The target is a VapC family toxin from a type II toxin-antitoxin system of Hyphomicrobiales; the binder is a nanobody.

Target sequence: MTTFFDTSALIALTKDTEEHHQWSREQFEAGKSRGPIVISPVVFSEYCVGMDSLEHVRQSLQSLGIESLTEDEAALFRASRAYIHYKTNNKGPKLSLLPDFLIGAAAETLGRPLVSTNERDFLKYFEGLHLIHPARRSSNPA

Starting binder sequence: EVQLVESGGGVVQPGGSLRLSCVASRINFKSATMAWYRQTPGNQRDWLATIFSNGGTNYADSVKGRFTVSRDNAKNTVYLQMNSLRPEDTALYYCRDNLTGYWGQGTLVTVSS

Structure prediction before any mutation:
């Protein structure tokens, strides 16, 4: 079973000074025992922000066996619906398609779990998403 | 805290072979993701190979087909079998618990004619 990591979980996994580093490690090892761990292309791009070269990003992800999984058209459409729902319920300043809508839609449309340290935007707009988050320890089994 | 001790380095001719070992302590080894890196003077450490807790492996292109990573969970040991060695493989070789940030002291491999 494929498991998605978002940018927050990937950063927590790869930086041992992050608050949720140990938790992200546990989810990585649990996810790896179930199948592949993947990221969406926007997560790849966000991960690059803290890195000094494409080659170092590639080596980091290869050393963890993490691959990109490109969204299909169903996921891209789903992300647009989540964005419209957000705009309808909020008059906020954001006018661009948010990375979180792409990330959530990719995992939700495939019926795959998403590992994230950021809870609120996913649960509000993706009711079908299986979110794995450090604050949800009481509800769940692996 | 994790302790990692590499061994098996030495001087070898081009085309030769070496087997490196890394004994890990104070970790849950059978659940760990273990990796090998190498470093030449003045450069960052380069990733070479990973062995996951499920026994799956992944390799850098520069060593694929020549190097093989393996593990023995009963001995808390990870190995790197290096074949068809080249002068550019000369480096200090480190093992790592790939997610903790701990490194050993390394073991030196020199490939020269």
């Amino acid at each position: 079973m494929t498991t998605f990591f978002d940018t927050s979980a990937l950063i927590a996994l790869t930086k041992d000074t992050e608050e949720h580093h140990q938790w992200s490690r546990e989810q990585f090892e649990a996810g790896k025992s179930r199948g592949p761990i993947v990221i969406s292309p926007v997560v790849f791009s966000e991960y690059c922000v803290g890195m000094d070269s494409l080659e170092h990003v590639r080596q980091s992800l290869q050393s963890l066996g993490i691959e990109s999984l490109t969204e299909d058209e169903a996921a891209l459409f789903r992300a647009s619906r989540a964005y419209i729902h957000y705009k309808t319920n909020n008059k906020g300043p954001k006018l661009s398609l948010l990375p979180d809508f792409l990330i959530g839609a990719a995992a939700e449309t495939l019926g795959r779990p998403l590992v994230s340290t950021n809870e609120r935007d996913f649960l509000k707009y993706f009711e079908g998403l299986h979110l794995i988050h450090p604050a949800r320890r009481s509800s769940n089994p692996a | 805290e994790v302790q990692l001790v590499e061994s098996g380095g030495g001087v070898v001719q081009p085309g030769g072979s070496l087997r490196l070992s890394c004994v890990a302590s104070r970790i849950n080894f059978k659940s760990a993701t273990m990796a090998w890196y190498r470093q030449t003077p003045g450069n960052q450490r380069d990733w070479l190979a990973t062995i996951f807790s499920n026994g799956g492996t992944n390799y850098a292109d520069s060593v694929k087909g020549r190097f093989t990573v393996s593990r023995d969970n009963a001995k808390n040991t990870v190995y790197l079998q290096m074949n068809s060695l080249r002068p550019e493989d000369t480096a200090l070789y480190y093992c790592r618990d790939n997610l903790t940030g701990y490194w050993g002291q390394g073991t030196l491999v020199t490939v020269s004619s």

Every structure and every change in binding described here is computed, not measured, so whether any design really binds is unknown. Residues are numbered sequentially along each chain.

## Trial 1: F52K + D97Y

Rank F52K (CDR2) + D97Y (CDR3) against the parent sequence, meaning the best design so far: which is predicted to bind the target more strongly?

Result: The parent sequence, by a wide predicted margin, so it stays. In the parent, the binder's Phe52 rests against the target's Lys32, Leu64 and Gly65, and its Asp97 forms a salt bridge with the target's Arg25. The model finds no reliable placement for the variant. A likely factor is charge: Lys52 would bring a positive group near the target's Lys32, while Tyr97 cannot replace the salt bridge. The two effects cannot be separated.

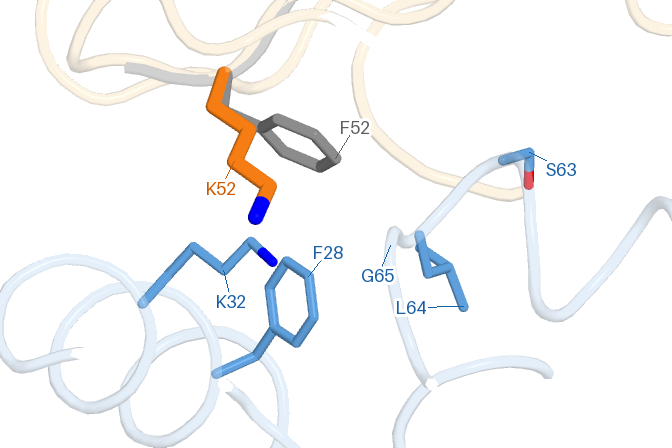
Close-up of F52K laid onto the earlier pose, with the old side chain gray, the new one orange, and the target's Phe28, Lys32, Ser63, Leu64 and Gly65 blue. Here and below, any dashes link polar atoms that lie close in one sampled model; some don't hold up in repeat predictions, and the text doesn't count them.

## Trial 2: S53N + G56S

Tell me what S53N + G56S, both in CDR2, does to predicted affinity for the target.

Result: It raises it, and both mutations are carried forward. The binder's Ser53 only grazes the target's Glu29, whereas Asn53 hydrogen-bonds to that residue's backbone. Gly56 has no lasting contact; Ser56 comes lightly near the target's Lys32. The longer, polar Asn53 probably helps, but the pair was tested together, so neither mutation can claim the gain.

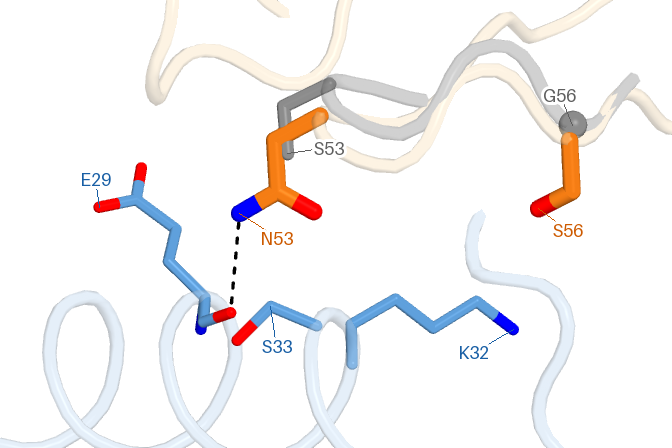
Close-up of S53N and G56S with the target's Glu29, Lys32 and Ser33.

## Trial 3: G101N

Would you keep the G101N variant, changed in CDR3, or drop it?

Result: Keep it; predicted binding improves, and Asn101 joins the parent sequence. The listed contact is the same before and after: residue 101 of the binder uses its own backbone to hydrogen-bond with the target's Asp16. The contacts therefore do not explain the gain, though as a single mutation it does belong to G101N.

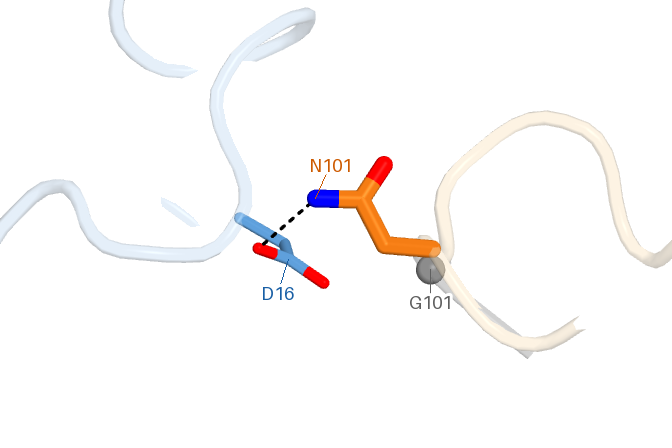
Close-up of G101N with the target's Asp16.

## Trial 4: S31D

Rank S31D, in CDR1, against the parent sequence: which is predicted to bind the target more strongly?

Result: Neither; they look about equivalent, and the parent sequence keeps Ser31. Both the old serine and the new aspartate of the binder touch the target's Glu29 only lightly. Such a marginal contact probably leaves little to gain or lose, even though aspartate and glutamate carry the same charge.

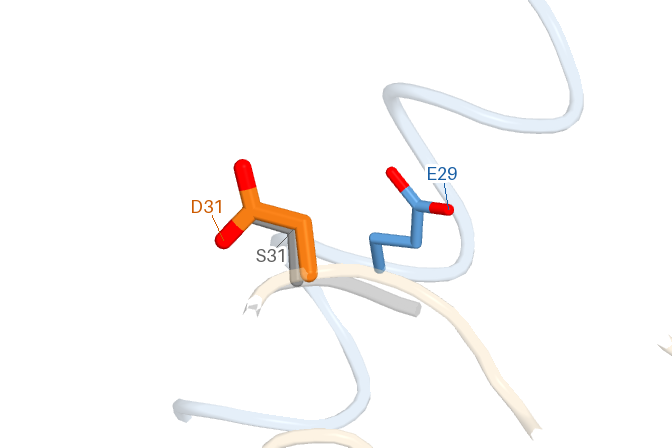
Close-up of S31D with the target's Glu29.

## Trial 5: T50L + T100R

Tell me what T50L (CDR2) + T100R (CDR3) does to predicted affinity for the target.

Result: It lowers it greatly, and neither mutation is kept. The binder's Thr50 hydrogen-bonds to the backbone of the target's Ser63 and also rests against that residue. Thr100 lightly touches the target's Asp16 and Arg25. The variant's pose is too uncertain to show what replaces these contacts. Leucine's side chain cannot hydrogen-bond, which may be part of the loss, but the share due to Arg100 is unknown.

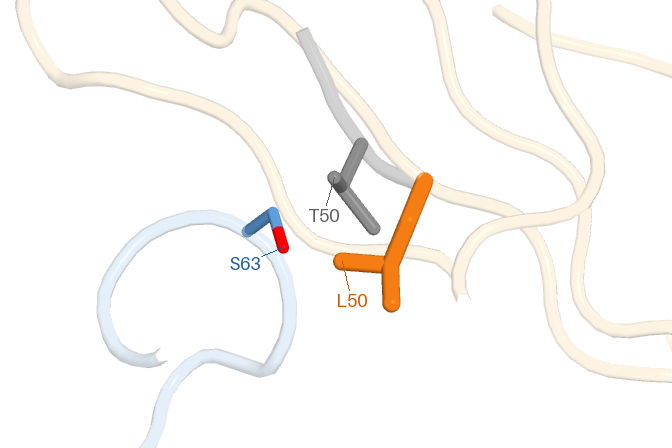
Close-up of T50L with the target's Ser63.

## Trial 6: S56G + D97R

Would you keep the S56G (CDR2) + D97R (CDR3) variant or drop it?

Result: Drop it; predicted binding suffers badly. The binder's Asp97 pairs with the target's Arg25. Arg97 instead sits near that like-charged arginine, while forming a new salt bridge with the target's Glu29. Leu99 gains packing against the target's Leu64, but Asn98 loses its hydrogen bond to the target's Ser63 itself. Ser56 had only a light touch on Lys32, and Gly56 has no lasting one. Repulsion at Arg25 probably outweighs the new pairing, though the mutations came together.

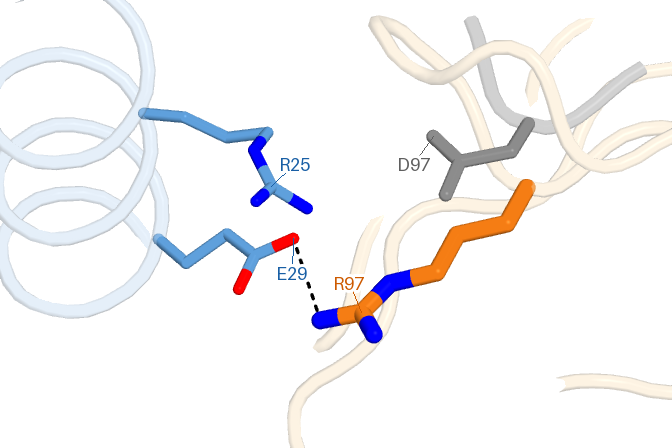
Close-up of D97R with the target's Arg25 and Glu29.

## Trial 7: F52S + N54F + N98T

Rank F52S + N54F (both CDR2) + N98T (CDR3) against the parent sequence: which is predicted to bind the target more strongly?

Result: The parent sequence, by a large margin. Its Phe52 packs against the target's Phe28, Lys32, Leu64 and Gly65; its Asn54 hydrogen-bonds to the backbone of Lys32; its Asn98 hydrogen-bonds to Ser63, both backbone and side chain. No dependable pose emerges for the variant. Serine is too small and polar to replace phenylalanine's greasy surface, a plausible contributor among three inseparable changes.

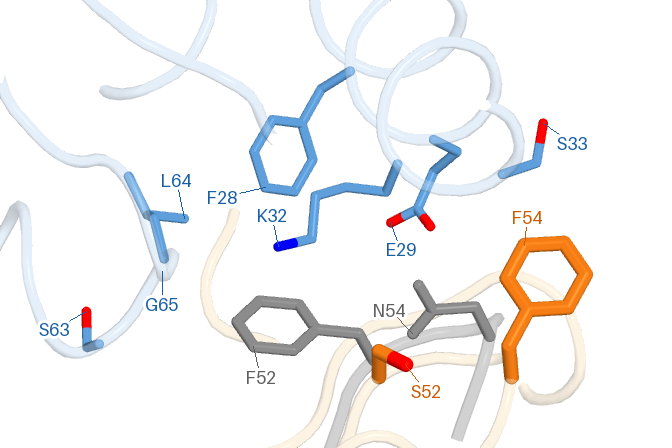
Close-up of F52S and N54F with the target's Phe28, Glu29, Lys32, Ser33, Ser63, Leu64 and Gly65.

## Trial 8: S31W + L99E

Tell me what S31W (CDR1) + L99E (CDR3) does to predicted affinity for the target.

Result: It lowers it sharply, and the parent sequence stands. The binder's Leu99 packs against the target's Leu13 and Arg25, and its backbone hydrogen-bonds to the target's His21. Ser31 merely brushes Glu29. The variant's placement cannot be trusted. Putting a charged glutamate where a greasy leucine met Leu13 is probably unfavorable, but Trp31 may also contribute.

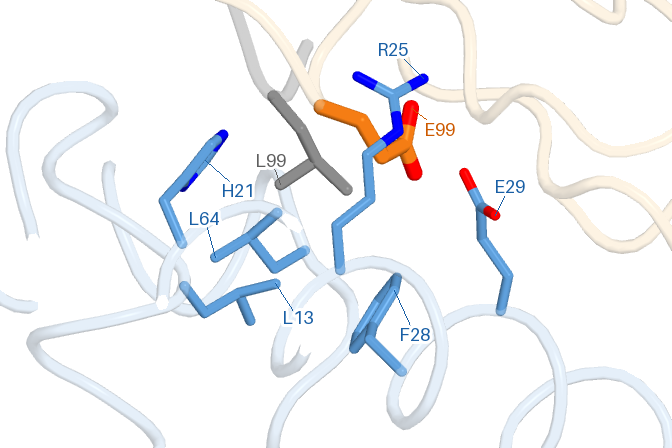
Close-up of L99E laid onto the earlier pose, with the target's Leu13, His21, Arg25, Phe28, Glu29 and Leu64.

## Trial 9: F52L + S56I

Would you keep the F52L + S56I variant, changed twice in CDR2, or drop it?

Result: Drop it; predicted binding falls far. The binder's Leu52 still packs against the target's Lys32 but no longer against Phe28, Leu64 or Gly65. Ile56 loses the light touch on Lys32. Nearby, Asn53 and Asn54 lose their hydrogen bonds to the backbones of Glu29 and Lys32. Leucine is greasy but smaller than phenylalanine and not aromatic, which may explain the reduced packing; Ile56's share is unresolved.

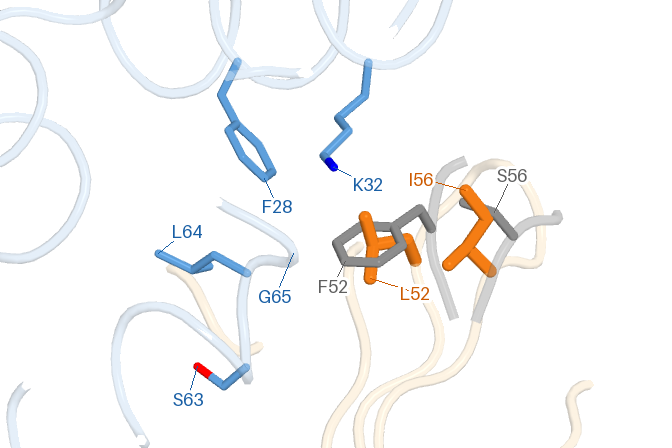
Close-up of F52L and S56I with the target's Phe28, Lys32, Ser63, Leu64 and Gly65.

## Trial 10: T33V + D97R

Rank T33V (CDR1) + D97R (CDR3) against the parent sequence: which is predicted to bind the target more strongly?

Result: The parent sequence, again by a large margin. As in trial 6, the binder's Arg97 trades the salt bridge with the target's Arg25 for one with Glu29, leaving like charges close together. That repulsion is again the likely problem. Residue 33 makes only light contacts either way. Tyr59 gains a backbone hydrogen bond to Gln62 and Leu99 packs on Leu64, but Phe52 loses Phe28, Asn98 loses its bond to Ser63 itself, and Asn101 loses Asp16.

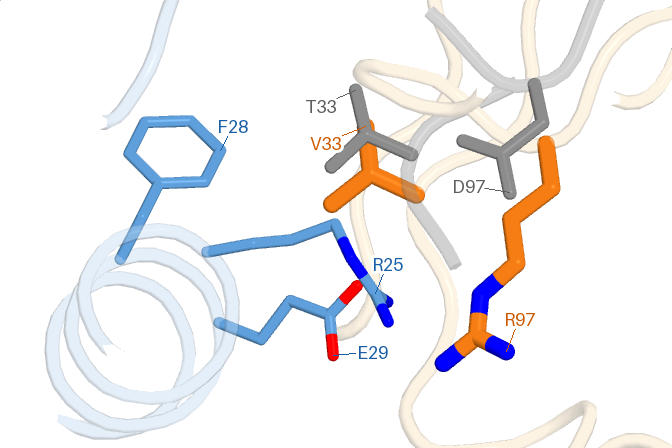
Close-up of D97R and T33V with the target's Arg25, Phe28 and Glu29.

## Trial 11: T50N

Tell me what T50N, in CDR2, does to predicted affinity for the target.

Result: It lowers it greatly, and the parent sequence keeps Thr50. Yet the binder's Asn50 shows the same listed contacts as threonine: a hydrogen bond to the backbone of the target's Ser63, and packing against that residue. The contacts leave the drop unexplained, but it can be assigned to this lone mutation.

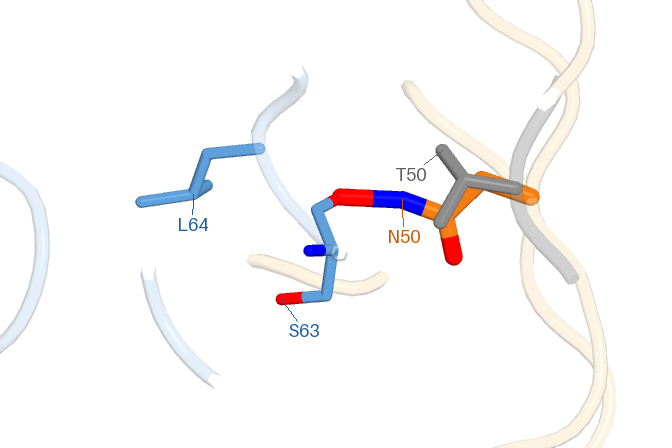
Close-up of T50N with the target's Ser63 and Leu64.

## Trial 12: F52H + S56W

Would you keep the F52H + S56W variant, both mutations in CDR2, or drop it?

Result: Drop it; predicted binding is plainly weaker. The binder's His52 keeps packing against the target's Lys32 and Leu64 but loses Phe28 and Gly65. Trp56 finds new packing on the target's Gly35 and Pro36, which does not rescue the pair. Histidine is aromatic but smaller and more polar than phenylalanine, a possible reason for the loss.

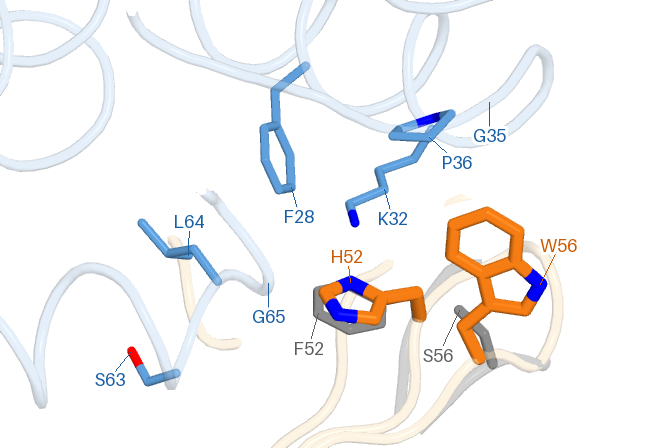
Close-up of F52H and S56W with the target's Phe28, Lys32, Gly35, Pro36, Ser63, Leu64 and Gly65.

## Trial 13: N54Y + D97Q

Rank N54Y (CDR2) + D97Q (CDR3) against the parent sequence: which is predicted to bind the target more strongly?

Result: The parent sequence, by far. Its Asn54 hydrogen-bonds to the backbone of the target's Lys32, and its Asp97 pairs with Arg25. The variant's pose is unclear, so its contacts cannot be read. Glutamine is uncharged and cannot form that salt bridge, a likely part of the loss; Tyr54's part remains open.

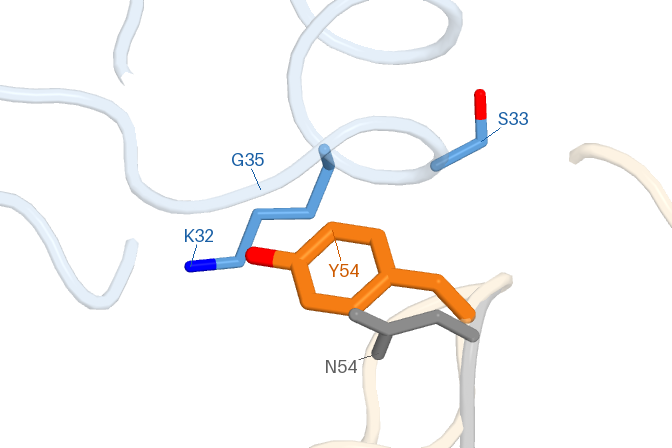
Close-up of N54Y laid onto the earlier pose, with the target's Lys32, Ser33 and Gly35.

## Trial 14: S31D + T50S + T100L

Tell me what S31D (CDR1) + T50S (CDR2) + T100L (CDR3) does to predicted affinity for the target.

Result: It raises it, and all three mutations enter the parent sequence. The binder's Ser50 keeps the hydrogen bond to the backbone of the target's Ser63 but loses the packing there. Leu100 lightly touches Asp16, His21 and Arg25, and neighboring Leu99 gains packing on Leu64. Asp31 sits near like-charged Glu29. Since S31D alone changed little in trial 4, the gain probably depends on the other two mutations or on the combination.

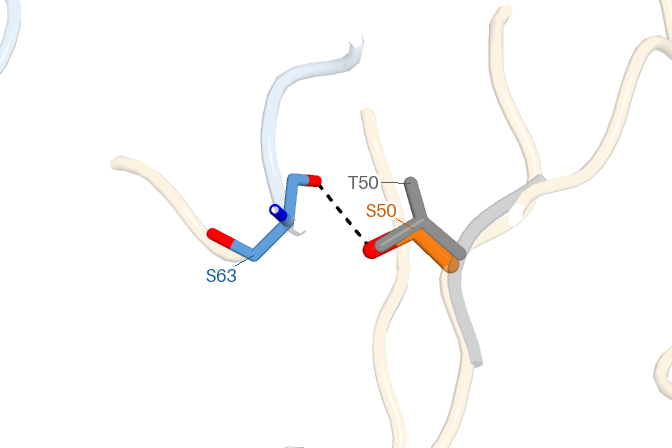
Close-up of T50S with the target's Ser63.

## Trial 15: F52Q + N53Q

Would you keep the F52Q + N53Q variant, changed in CDR2, or drop it?

Result: Drop it; predicted binding suffers plainly. The binder's Gln52 packs on the target's Lys32 and hydrogen-bonds to the backbone of Leu64, but loses packing on Leu64 and Gly65. Gln53 keeps its bond to the backbone of Glu29 and loses the one to Ser33. Ser50 gains packing on Ser63, while Trp47, Asn54 and Asn58 lose hydrogen bonds to Gln59, Lys32 and Gln62. Polar glutamine probably replaces phenylalanine's greasy contact poorly.

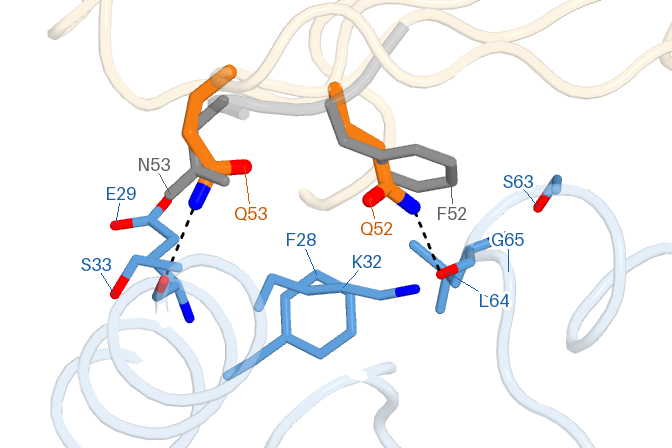
Close-up of F52Q and N53Q with the target's Phe28, Glu29, Lys32, Ser33, Ser63, Leu64 and Gly65.

## Trial 16: D31H + F52L + N98D

Rank D31H (CDR1) + F52L (CDR2) + N98D (CDR3) against the parent sequence: which is predicted to bind the target more strongly?

Result: The parent sequence, by a large margin. Its Phe52 packs on the target's Lys32, Leu64 and Gly65, its Asn98 hydrogen-bonds to Ser63, and its Asp31 lies near Glu29. The model offers no trustworthy pose for the variant. Leucine's smaller surface may matter, as in trial 9, but three mutations share the loss.

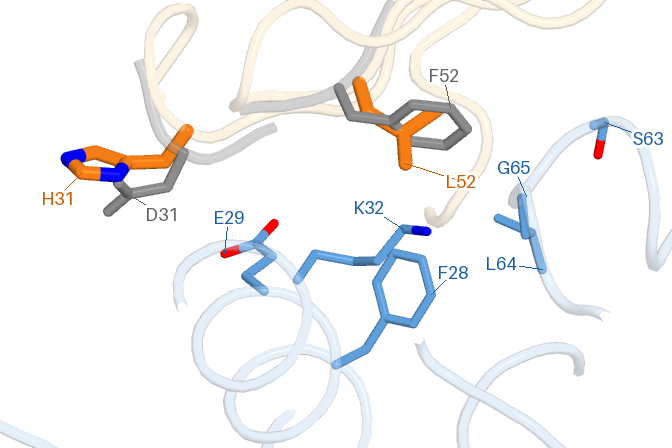
Close-up of F52L and D31H with the target's Phe28, Glu29, Lys32, Ser63, Leu64 and Gly65.

## Trial 17: A32R + N53Q + N98K

Tell me what A32R (CDR1) + N53Q (CDR2) + N98K (CDR3) does to predicted affinity for the target.

Result: It lowers it greatly, and the parent sequence remains. The binder's Ala32 lightly touches the target's Arg25 and Glu29, Asn53 hydrogen-bonds to the backbone of Glu29 and to Ser33, and Asn98 hydrogen-bonds to Ser63. The variant's arrangement is unresolved. Arg32 would add positive charge near Arg25, a possible cost, but no single mutation can be blamed.

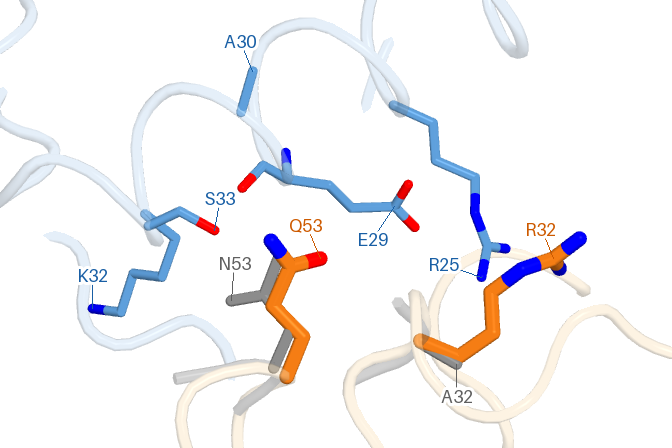
Close-up of N53Q and A32R laid onto the earlier pose, with the target's Arg25, Glu29, Ala30, Lys32 and Ser33.

## The overall best design

The best design is the parent sequence left by trial 14. It carries S31D, T50S, S53N, G56S, T100L and G101N, and is predicted to bind far more strongly than the start.

Final binder sequence: EVQLVESGGGVVQPGGSLRLSCVASRINFKDATMAWYRQTPGNQRDWLASIFNNGSTNYADSVKGRFTVSRDNAKNTVYLQMNSLRPEDTALYYCRDNLLNYWGQGTLVTVSS

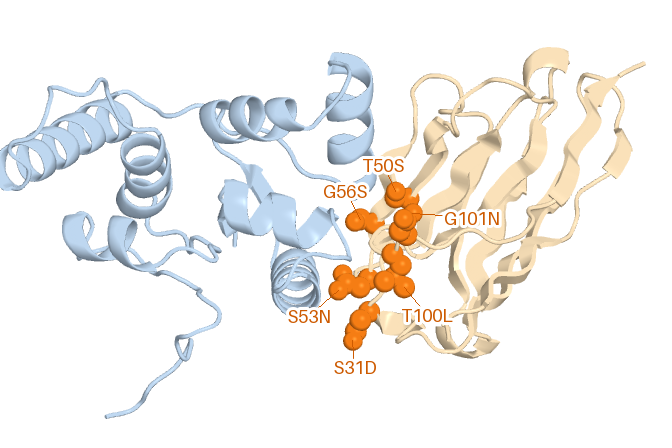
The whole final complex, target pale blue and binder pale orange, with side chains that differ from the start as orange spheres.

## What this target wants from a binder

The predictions favor a large, greasy aromatic at binder position 52, against the target's Lys32, Leu64 and Gly65. Lysine, serine, leucine, histidine and glutamine all came out weaker there, though always alongside other mutations. At position 97 they favor a negative charge facing Arg25; tyrosine, glutamine and arginine all appeared in much weaker variants, again never alone. Leu99 supplies greasy contact near Leu13, and its one tested replacement, glutamate, came in a losing pair.

Position 50 seems to want a small side chain that can hydrogen-bond to the backbone of Ser63. Serine sits in the best design, while asparagine alone cost much for reasons the contacts do not show. Asparagines at 53, 54 and 98 supply polar contacts to Glu29, Lys32, Ser33 and Ser63, and every variant replacing one was weaker, but always in combination. Asn101 helped on its own, without a visible reason. Position 31 tolerates serine or aspartate.

What the predictions advise avoiding is positive charge near Arg25 or Lys32, and shrinking or polar replacements for Phe52. Trading away several contacts at once is also risky: new ones, such as Trp56 on Pro36, did not make up for the losses.